A nanobody against a helical face of a DUF4142 protein

A surface built from helices poses a mixed chemical problem, since a binder must cover its leucines and alanines while accommodating the charged side chains between them. The DUF4142 domain-containing protein from Hymenobacter presented such a surface.

The target sequence was: MRGSLLLSFPSRPLLFSLAVAWLTACSSDGGGKDAVESATAQNESKISSADVTEKQEADARFLVKTTSNALLEVELAKLAQARATTPAVRAYGTRLVQNRLDLLAALRTLADAKKLALPAALGADEQAAYHEVSTKTGNELDKSIMKLLVKAQKQDDNAFDDMKDDAYDGDIRGFAAKYQRPVSEELDGAKEVADVTDDLP

The starting nanobody was: EVQLVESGGGLVQPGGSLTLSCAASGFTISSYSLAWYRQAPGKKRELVAGVSSDGFTVYMDSVKGRFTISRDNAKNSVYLQMNSLRAEDTAVYYCAAARAGFGEEFYWGQGTLVTVSS

Backbone model:
Amino acid sequence: MRGSLLLSFPSRPLLFSLAVAWLTACSSDGGGKDAVESATAQNESKISSADVTEKQEADARFLVKTTSNALLEVELAKLAQARATTPAVRAYGTRLVQNRLDLLAALRTLADAKKLALPAALGADEQAAYHEVSTKTGNELDKSIMKLLVKAQKQDDNAFDDMKDDAYDGDIRGFAAKYQRPVSEELDGAKEVADVTDDLP
Amino acid sequence: EVQLVESGGGLVQPGGSLTLSCAASGFTISSYSLAWYRQAPGKKRELVAGVSSDGFTVYMDSVKGRFTISRDNAKNSVYLQMNSLRAEDTAVYYCAAARAGFGEEFYWGQGTLVTVSS
């Protein structure tokens, strides 16, 4: 039985001419322009081809930032599953991986509908943050994972809370409204686990 | 073996309706984002409609109010109801299933042709 998860794509669409230069942290291939910068630049070019408004640019930045945070959260959750020693951290990581993969899939179809680009890999800042955490072991690893997850999820919680009312595009506003509560609930869960890790020696 | 199999395409007059179906096998769709894409001759493949695992739906602007995506997790299937069809809707329609993340890829169907012609 071949359980390969890598399916042959139909050789369409051209969107697959992959700027997926995803390598962990150390790749110099993105040295001049990281994945977040690339997506931002593509969206600015697309928006400048139409009547540009600050609100349309804010919509695009919301999607790019949310995607970037979710990509980082997936990698941190995988790190927690693989290397954390605190059972609560491992259990939280397992649930968060699924939750953020679901969010990323919804972001992809939304961005496609709006003709907006999203980052396909961690940007330089996210790679540096992940690398710093990944060099740790034991209790320090568990503390650092949870601290960074809480930070990223606070950013998500604030952004979703703002954009559920303020997004210019109605579908982006509806997306923020749909996911605001799940995002807030995941943050509450992260804070509870962070309280456990804060007490570690 | 993962498969997505579309059906329901065909020839229809402007103003008519079609329902596309996509049956998944080899995996359970419940945790996947599902979508319909289309490709007209000489054009890029474009998103028509999507539905997340949590039920969030999105449509391209030109089909809003005319097309409805739905999923039936119990039947492992996704549907596209197409009403008020126009000549510009003529394309090959593809079903897609996605889970985002590193190493995750779209699963694609083979496509079903929809022709809107008088």
């Amino acid at each position: 039985m071949r359980g390969s998860l890598l399916l042959s794509f139909p050789s369409r669409p051209l969107l697959f001419s992959l700027a997926v230069a995803w390598l962990t942290a150390c790749s110099s291939d993105g040295g001049g322009k990281d994945a977040v910068e690339s997506a931002t630049a593509q969206n600015e070019s697309k928006i400048s081809s139409a009547d540009v408004t600050e609100k349309q640019e804010a919509d695009a930045r919301f999607l790019v930032k949310t995607t970037s945070n979710a990509l980082l959260e997936v990698e941190l959750a995988k790190l927690a599953q693989a290397r954390a020693t605190t059972p609560a951290v491992r259990a939280y990581g397992t649930r968060l991986v699924q939750n953020r993969l679901d969010l990323l899939a919804a972001l992809r179809t939304l961005a496609d509908a709006k003709k907006l680009a999203l980052p396909a890999a961690l940007g330089a800042d996210e790679q540096a943050a992940y690398h710093e955490v990944s060099t740790k072991t034991g209790n320090e690893l568990d503390k650092s994972i949870m601290k960074l997850l809480v930070k990223a999820q606070k950013q998500d919680d604030n952004a979703f809370d703002d954009m559920k009312d303020d997004a210019y595009d109605g579908d982006i506003r509806g997306f923020a409204a749909k996911y605001q509560r799940p995002v807030s609930e995941e943050l509450d869960g992260a804070k509870e686990v962070a309280d456990v890790t804060d007490d570690l020696p | 073996e993962v498969q997505l199999v579309e059906s329901g395409g065909g020839l229809v007059q402007p103003g008519g309706s079609l329902t596309l179906s996509c049956a998944a096998s080899g995996f359970t769709i419940s945790s996947y984002s599902l979508a319909w894409y289309r490709q007209a001759p000489g054009k890029k493949r474009e998103l028509v409609a999507g539905v997340s695992s949590d039920g969030f739906t999105v449509y391209m602007d030109s089909v809003k109010g005319r097309f409805t995506i739905s999923r039936d997790n119990a039947k492992n299937s996704v549907y596209l109801q197409m009403n008020s069809l126009r000549a510009e809707d003529t394309a090959v329609y593809y079903c897609a299933a996605a889970r985002a993340g590193f190493g995750e890829e779209f699963y694609w169907g083979q496509g079903t042709l929809v022709t809107v012609s008088s």

All structures and binding outcomes here were computational estimates, and none was measured. Residues were numbered sequentially along each chain, without an antibody numbering scheme.

In the starting model, the nanobody's second binding loop, CDR2, laid Phe56 and Val58 against the target around Leu110, while CDR3 reached target Gln98, Ala105 and Arg108. From the framework, Tyr37 hydrogen-bonded to target Asp112 and Lys64 formed a salt bridge with target Asp171. Each mutant carried one replacement in the incumbent, the best nanobody so far, and was compared with it.

Phenylalanine 106 to aspartate, in CDR3, was predicted to reduce affinity greatly. The ring had rested against target Arg108, and the mutant had no reliable binding geometry. Although a carboxylate can pair with arginine, it apparently could not stand in for a broad aromatic face.

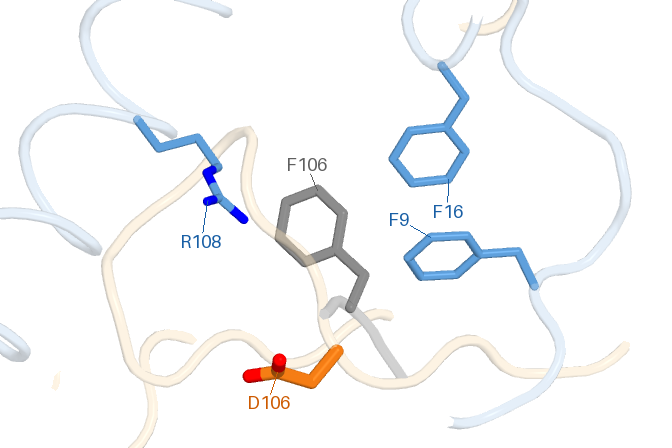
Phenylalanine 106 to aspartate is overlaid on the earlier pose near target Arg108, with the old side chain gray, the new one orange and target residues blue. Each close-up shows one of several predicted models, with close polar atoms joined by dashes; only those that persist from model to model count as bonds in the text.

With serine 53 changed to aspartate, the nanobody was expected to bind far worse. This CDR2 serine had grazed target Asp102, and the mutant could not be placed with confidence. Repulsion between neighboring carboxylates was a plausible cause.

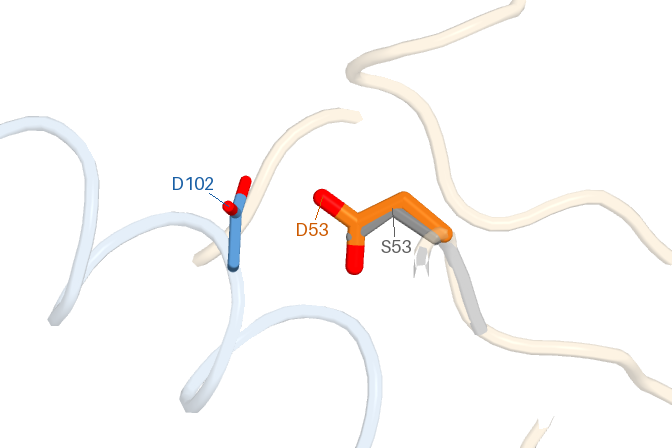
Serine 53 to aspartate is overlaid on the earlier pose beside target Asp102.

The predicted affinity of the phenylalanine 106 to methionine mutant sank below the incumbent's. No dependable arrangement succeeded the ring's contact with target Arg108. The penalty was milder than with aspartate, suggesting that a flexible nonpolar chain supplied part of what the ring had offered.

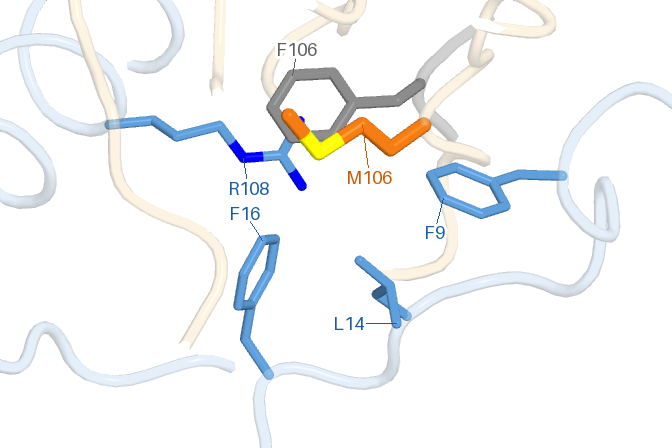
Phenylalanine 106 to methionine is shown with target Phe9, Leu14, Phe16 and Arg108.

Phenylalanine 56 to tyrosine was computed to weaken binding sharply. The CDR2 ring had nestled among target Leu110, Phe175, Lys178 and Tyr179, whereas the mutant's placement was uncertain. The largely nonpolar niche may have lacked either room or a partner for the added hydroxyl.

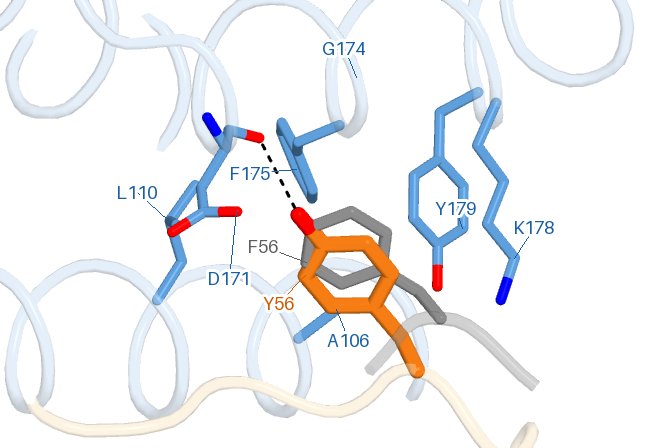
Phenylalanine 56 to tyrosine is shown among target Leu110, Phe175, Lys178 and Tyr179.

Changing glutamate 105 to methionine gave a nanobody expected to bind much less well. This CDR3 glutamate had no steady partner on the target, and the mutant yielded no trustworthy complex. The contacts did not explain the loss.

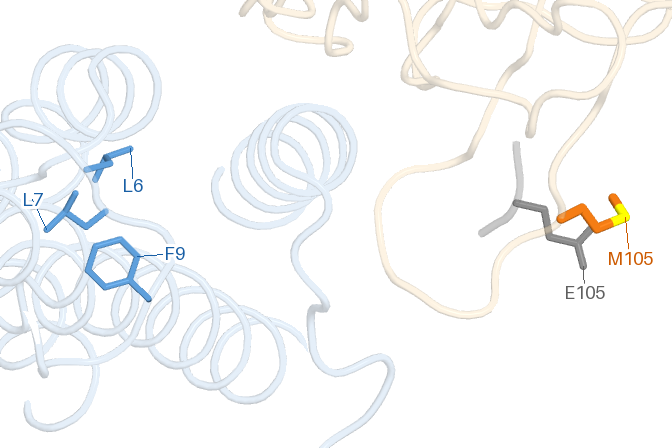
Glutamate 105 to methionine is shown with target Leu6, Leu7 and Phe9.

For alanine 100 to valine, modelled affinity fell far below the incumbent's. The alanine, in CDR3, had lain against target Leu104 and Ala105, and no convincing fit emerged with valine. A branched side chain probably needed more space than the helix allowed.

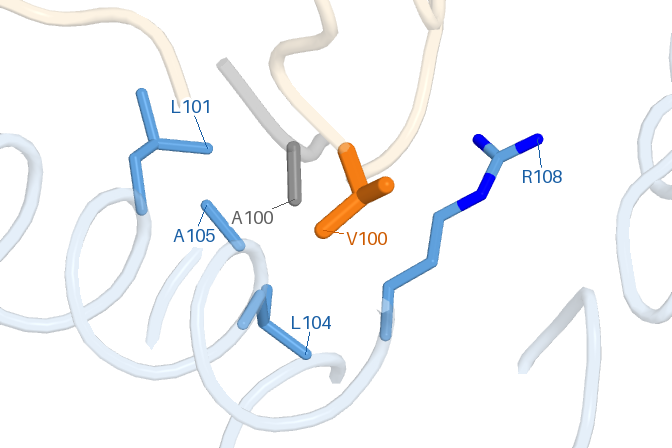
Alanine 100 to valine is shown with target Leu101, Leu104, Ala105 and Arg108.

Serine 33 to alanine, in CDR1, was predicted to lower affinity severely. The serine had leaned on target Ala105, and the mutant lacked a well-defined binding mode. The hydroxyl had made no evident hydrogen bond to the target, so the size of the loss went unexplained.

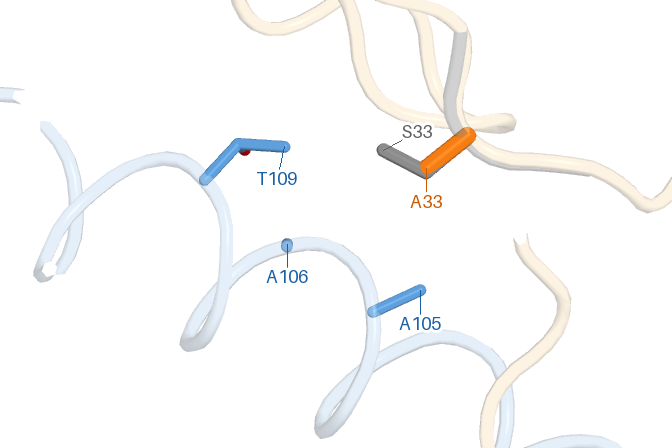
Serine 33 to alanine is overlaid on the earlier pose near target Ala105, Ala106 and Thr109.

With alanine 100 changed to phenylalanine, binding was expected to be far poorer. The close approach to target Leu104 and Ala105 gave way to an uncertain geometry. As with valine, extra bulk seemed to cost more than extra nonpolar surface could repay.

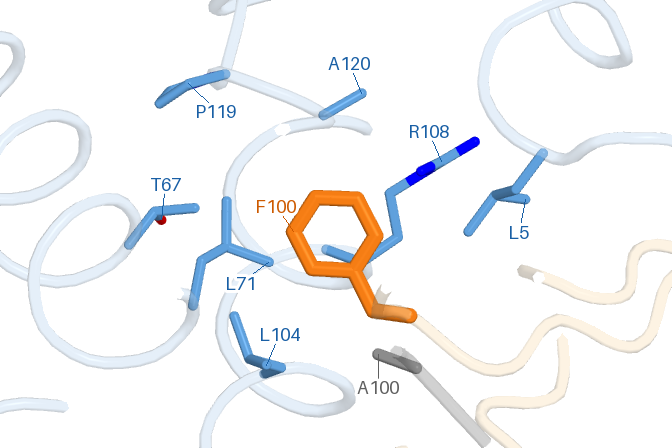
Alanine 100 to phenylalanine is shown with target Leu71, Leu104, Arg108 and Pro119.

The computed affinity of the phenylalanine 56 to isoleucine mutant dropped far below the incumbent's. Without the ring beside target Leu110 and Phe175, the complex could not be modelled reliably. Together with the tyrosine result, this suggested a niche suited to a flat, unsubstituted ring. The starting nanobody remained the incumbent.

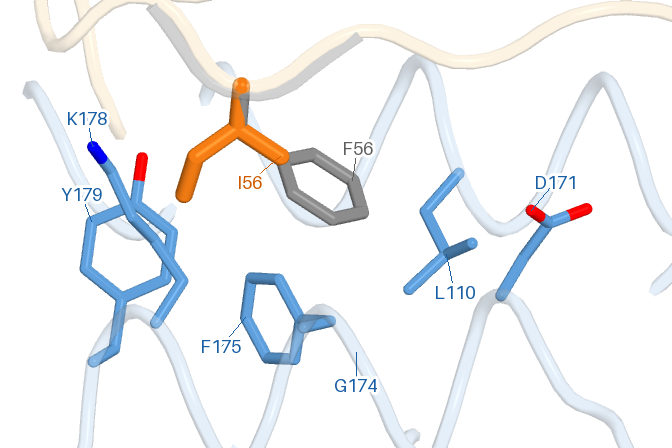
Phenylalanine 56 to isoleucine is overlaid on the earlier pose among target Leu110, Phe175, Lys178 and Tyr179.

Aspartate 54 to serine, in CDR2, was predicted to enhance affinity, and this mutant became the incumbent. Serine kept both the backbone hydrogen bond with target Lys178 and the contact with Tyr179. The nanobody shifted, and its Ser53 gained a hydrogen bond to target Asp102. Removing a negative charge may have eased the loop's approach to that carboxylate, consistent with the penalty for adding one at position 53.

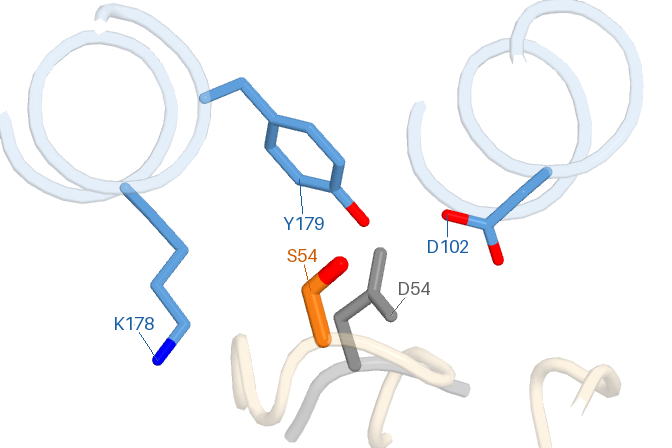
Aspartate 54 to serine is shown with target Asp102, Lys178 and Tyr179.

With glutamate 105 changed to arginine, the nanobody was expected to bind worse. Where glutamate had lacked a steady contact, arginine brushed target Leu5, Leu6 and Leu7 in an altered pose. Since methionine had also fared poorly, glutamate perhaps served indirectly, through the loop's shape or charge.

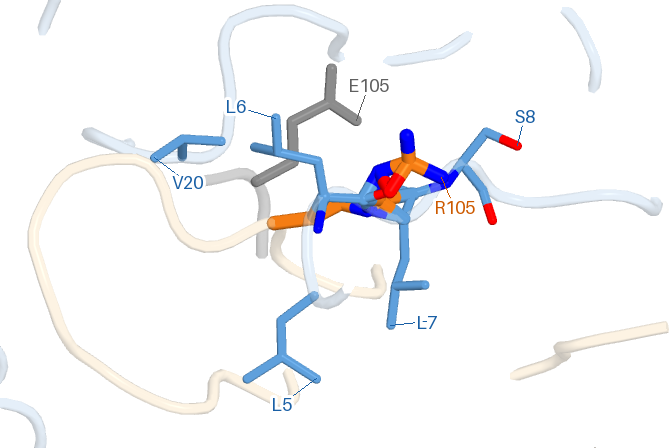
Glutamate 105 to arginine is shown near target Leu5, Leu6 and Leu7, with the earlier nanobody overlaid on the new pose.

The predicted affinity of the glycine 55 to alanine mutant stayed about level with the incumbent's. Either CDR2 residue only skimmed target Lys178. The nanobody moved and its Glu104 gained a salt bridge with target Arg108, but without clear net benefit, so glycine was retained.

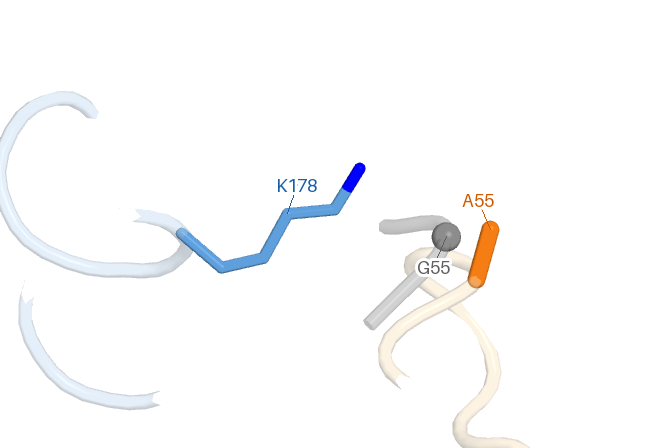
Glycine 55 to alanine is shown beside target Lys178.

Arginine 99 to methionine, in CDR3, was predicted to leave affinity roughly unchanged. A hydrogen bond to target Gln98 gave way to a light touch on Leu101. As the nanobody resettled, its Ser31 and Tyr32 engaged target Gln98 and its Ser33 engaged Asp102, while CDR2 gave up contacts with target Ala113, Lys178 and Tyr179. Gains and losses apparently cancelled, and the replacement was not kept.

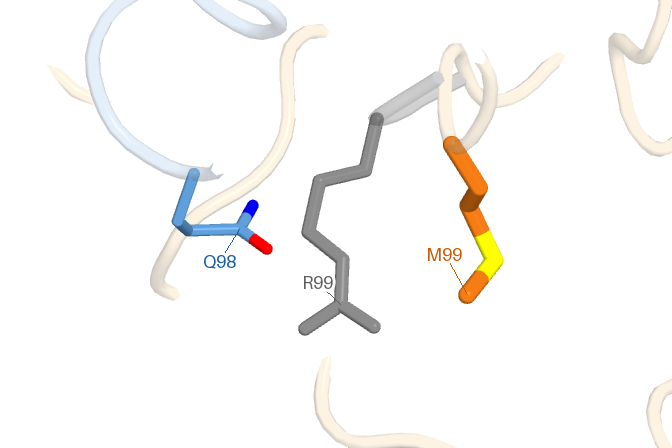
Arginine 99 to methionine is shown beside target Gln98.

With glycine 101 changed to asparagine, the nanobody was expected to bind about equally well. The CDR3 glycine had grazed target Leu101 and Leu104, and after a shift in pose asparagine grazed only Leu101. Its amide found no hydrogen-bonding partner on the target, and the incumbent stood.

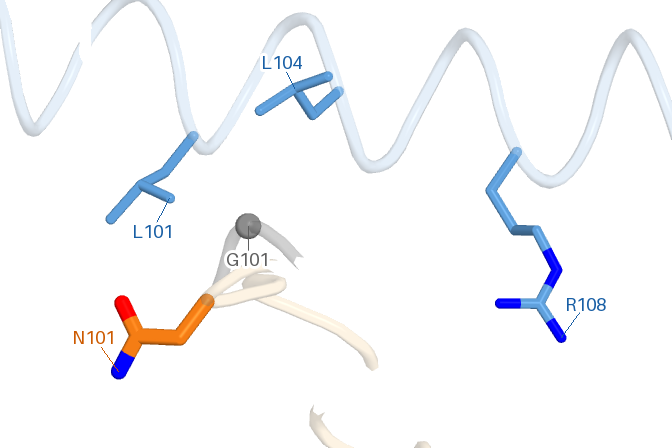
Glycine 101 to asparagine is shown with target Leu101, Leu104 and Arg108.

For alanine 100 to glycine, modelled affinity rose above the incumbent's. By this stage the alanine made only glancing contact with target Leu101, Ala105 and Arg108. With glycine the pose changed, and a hydrogen bond joined its backbone to that of target Leu101. Losing the methyl group probably let the main chain approach the helix, in keeping with the penalties for larger residues. Gly100 was carried forward with Ser54.

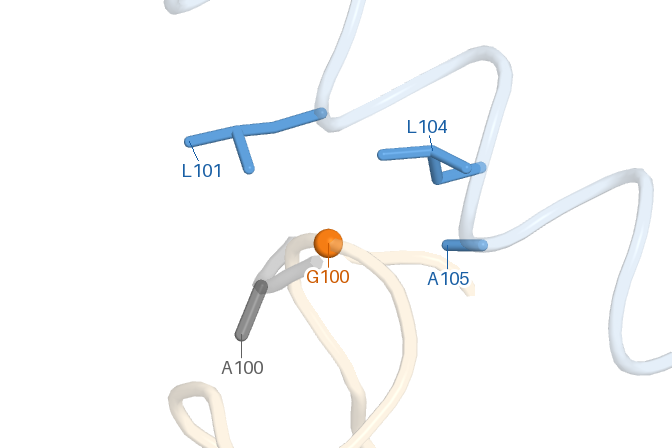
Alanine 100 to glycine is shown with target Leu101, Leu104 and Ala105.

Phenylalanine 102 to valine was predicted to strengthen binding, and it too was kept. This CDR3 ring, initially against target Glu75 and Ala121, had come to lie on Arg108, Leu118 and Ala120, and valine held the same partners. Nanobody Glu104 gained a backbone hydrogen bond with target Arg108, while nanobody Asp61 lost a salt bridge with target Lys114. The compact side chain may have fitted better where the target's helix met its loop.

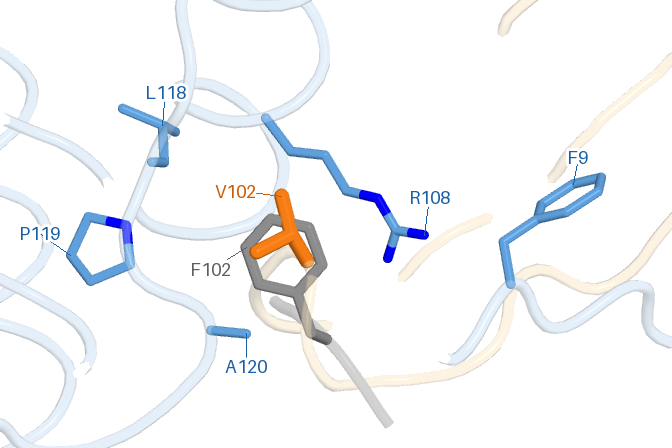
Phenylalanine 102 to valine is shown with target Arg108, Leu118, Pro119 and Ala120.

Changing glycine 100 to phenylalanine gave a nanobody expected to bind far worse. The incumbent's glycine had shared main-chain hydrogen bonds with target Leu101 and Ala105, and the mutant had no credible docked position. A ring presumably obstructed so close an approach.

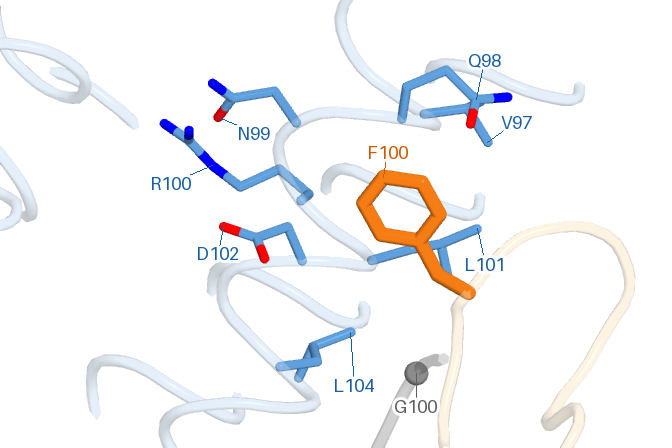
Glycine 100 to phenylalanine is overlaid on the earlier pose near target Gln98, Leu101 and Leu104.

The computed affinity of the arginine 99 to glutamine mutant fell below the incumbent's. The hydrogen bond to target Gln98 was lost, leaving faint contacts with Gln98, Leu101, Asp102 and Ala105. Methionine had lost the same bond in an earlier incumbent, but with new CDR1 contacts that perhaps compensated, and glutamine brought none. Arginine stayed.

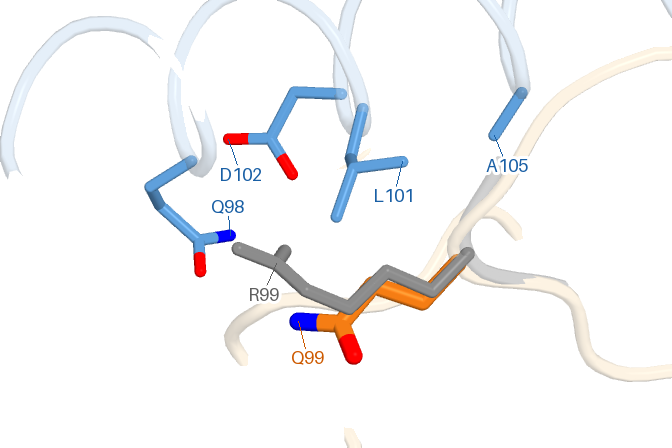
Arginine 99 to glutamine is shown with target Gln98, Leu101, Asp102 and Ala105.

The best design combined aspartate 54 to serine, alanine 100 to glycine and phenylalanine 102 to valine. It was predicted to bind far better than the starting nanobody, through a confidently modelled interface.

Its sequence was: EVQLVESGGGLVQPGGSLTLSCAASGFTISSYSLAWYRQAPGKKRELVAGVSSSGFTVYMDSVKGRFTISRDNAKNSVYLQMNSLRAEDTAVYYCAAARGGVGEEFYWGQGTLVTVSS

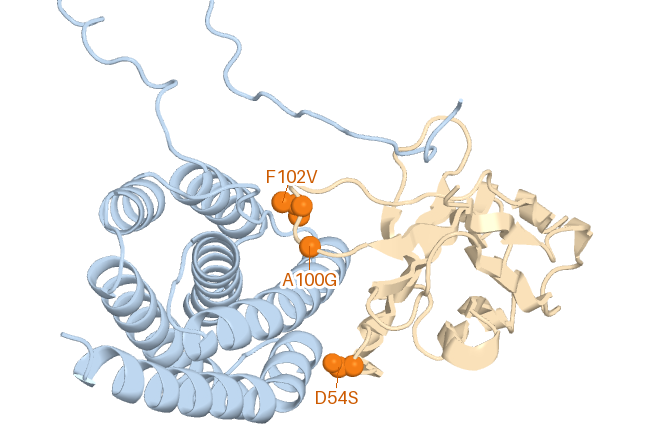
The final complex is shown with the target pale blue, the nanobody pale orange and the side chains that differ from the start as orange spheres.

In CDR2, the predictions favored phenylalanine at position 56, against target Leu110 and Phe175, with small neutral serines at 53 and 54 near target Asp102 and Tyr179. In CDR3 they favored glycine at 100 for backbone pairing with the helix, compact nonpolar valine at 102, and an aromatic ring at 106 against target Arg108. Arginine at 99 reached target Gln98, although methionine was tolerated. The nanobody's Tyr37, Leu47, Ser52, Val58 and Lys64 also carried the modelled interface but were never varied. The predictions disfavored aspartate at 53, 54 or 106, bulk at 100, tyrosine or isoleucine at 56 and glutamine at 99, as well as, for less evident reasons, the replacements tried at Ser33 and Glu105.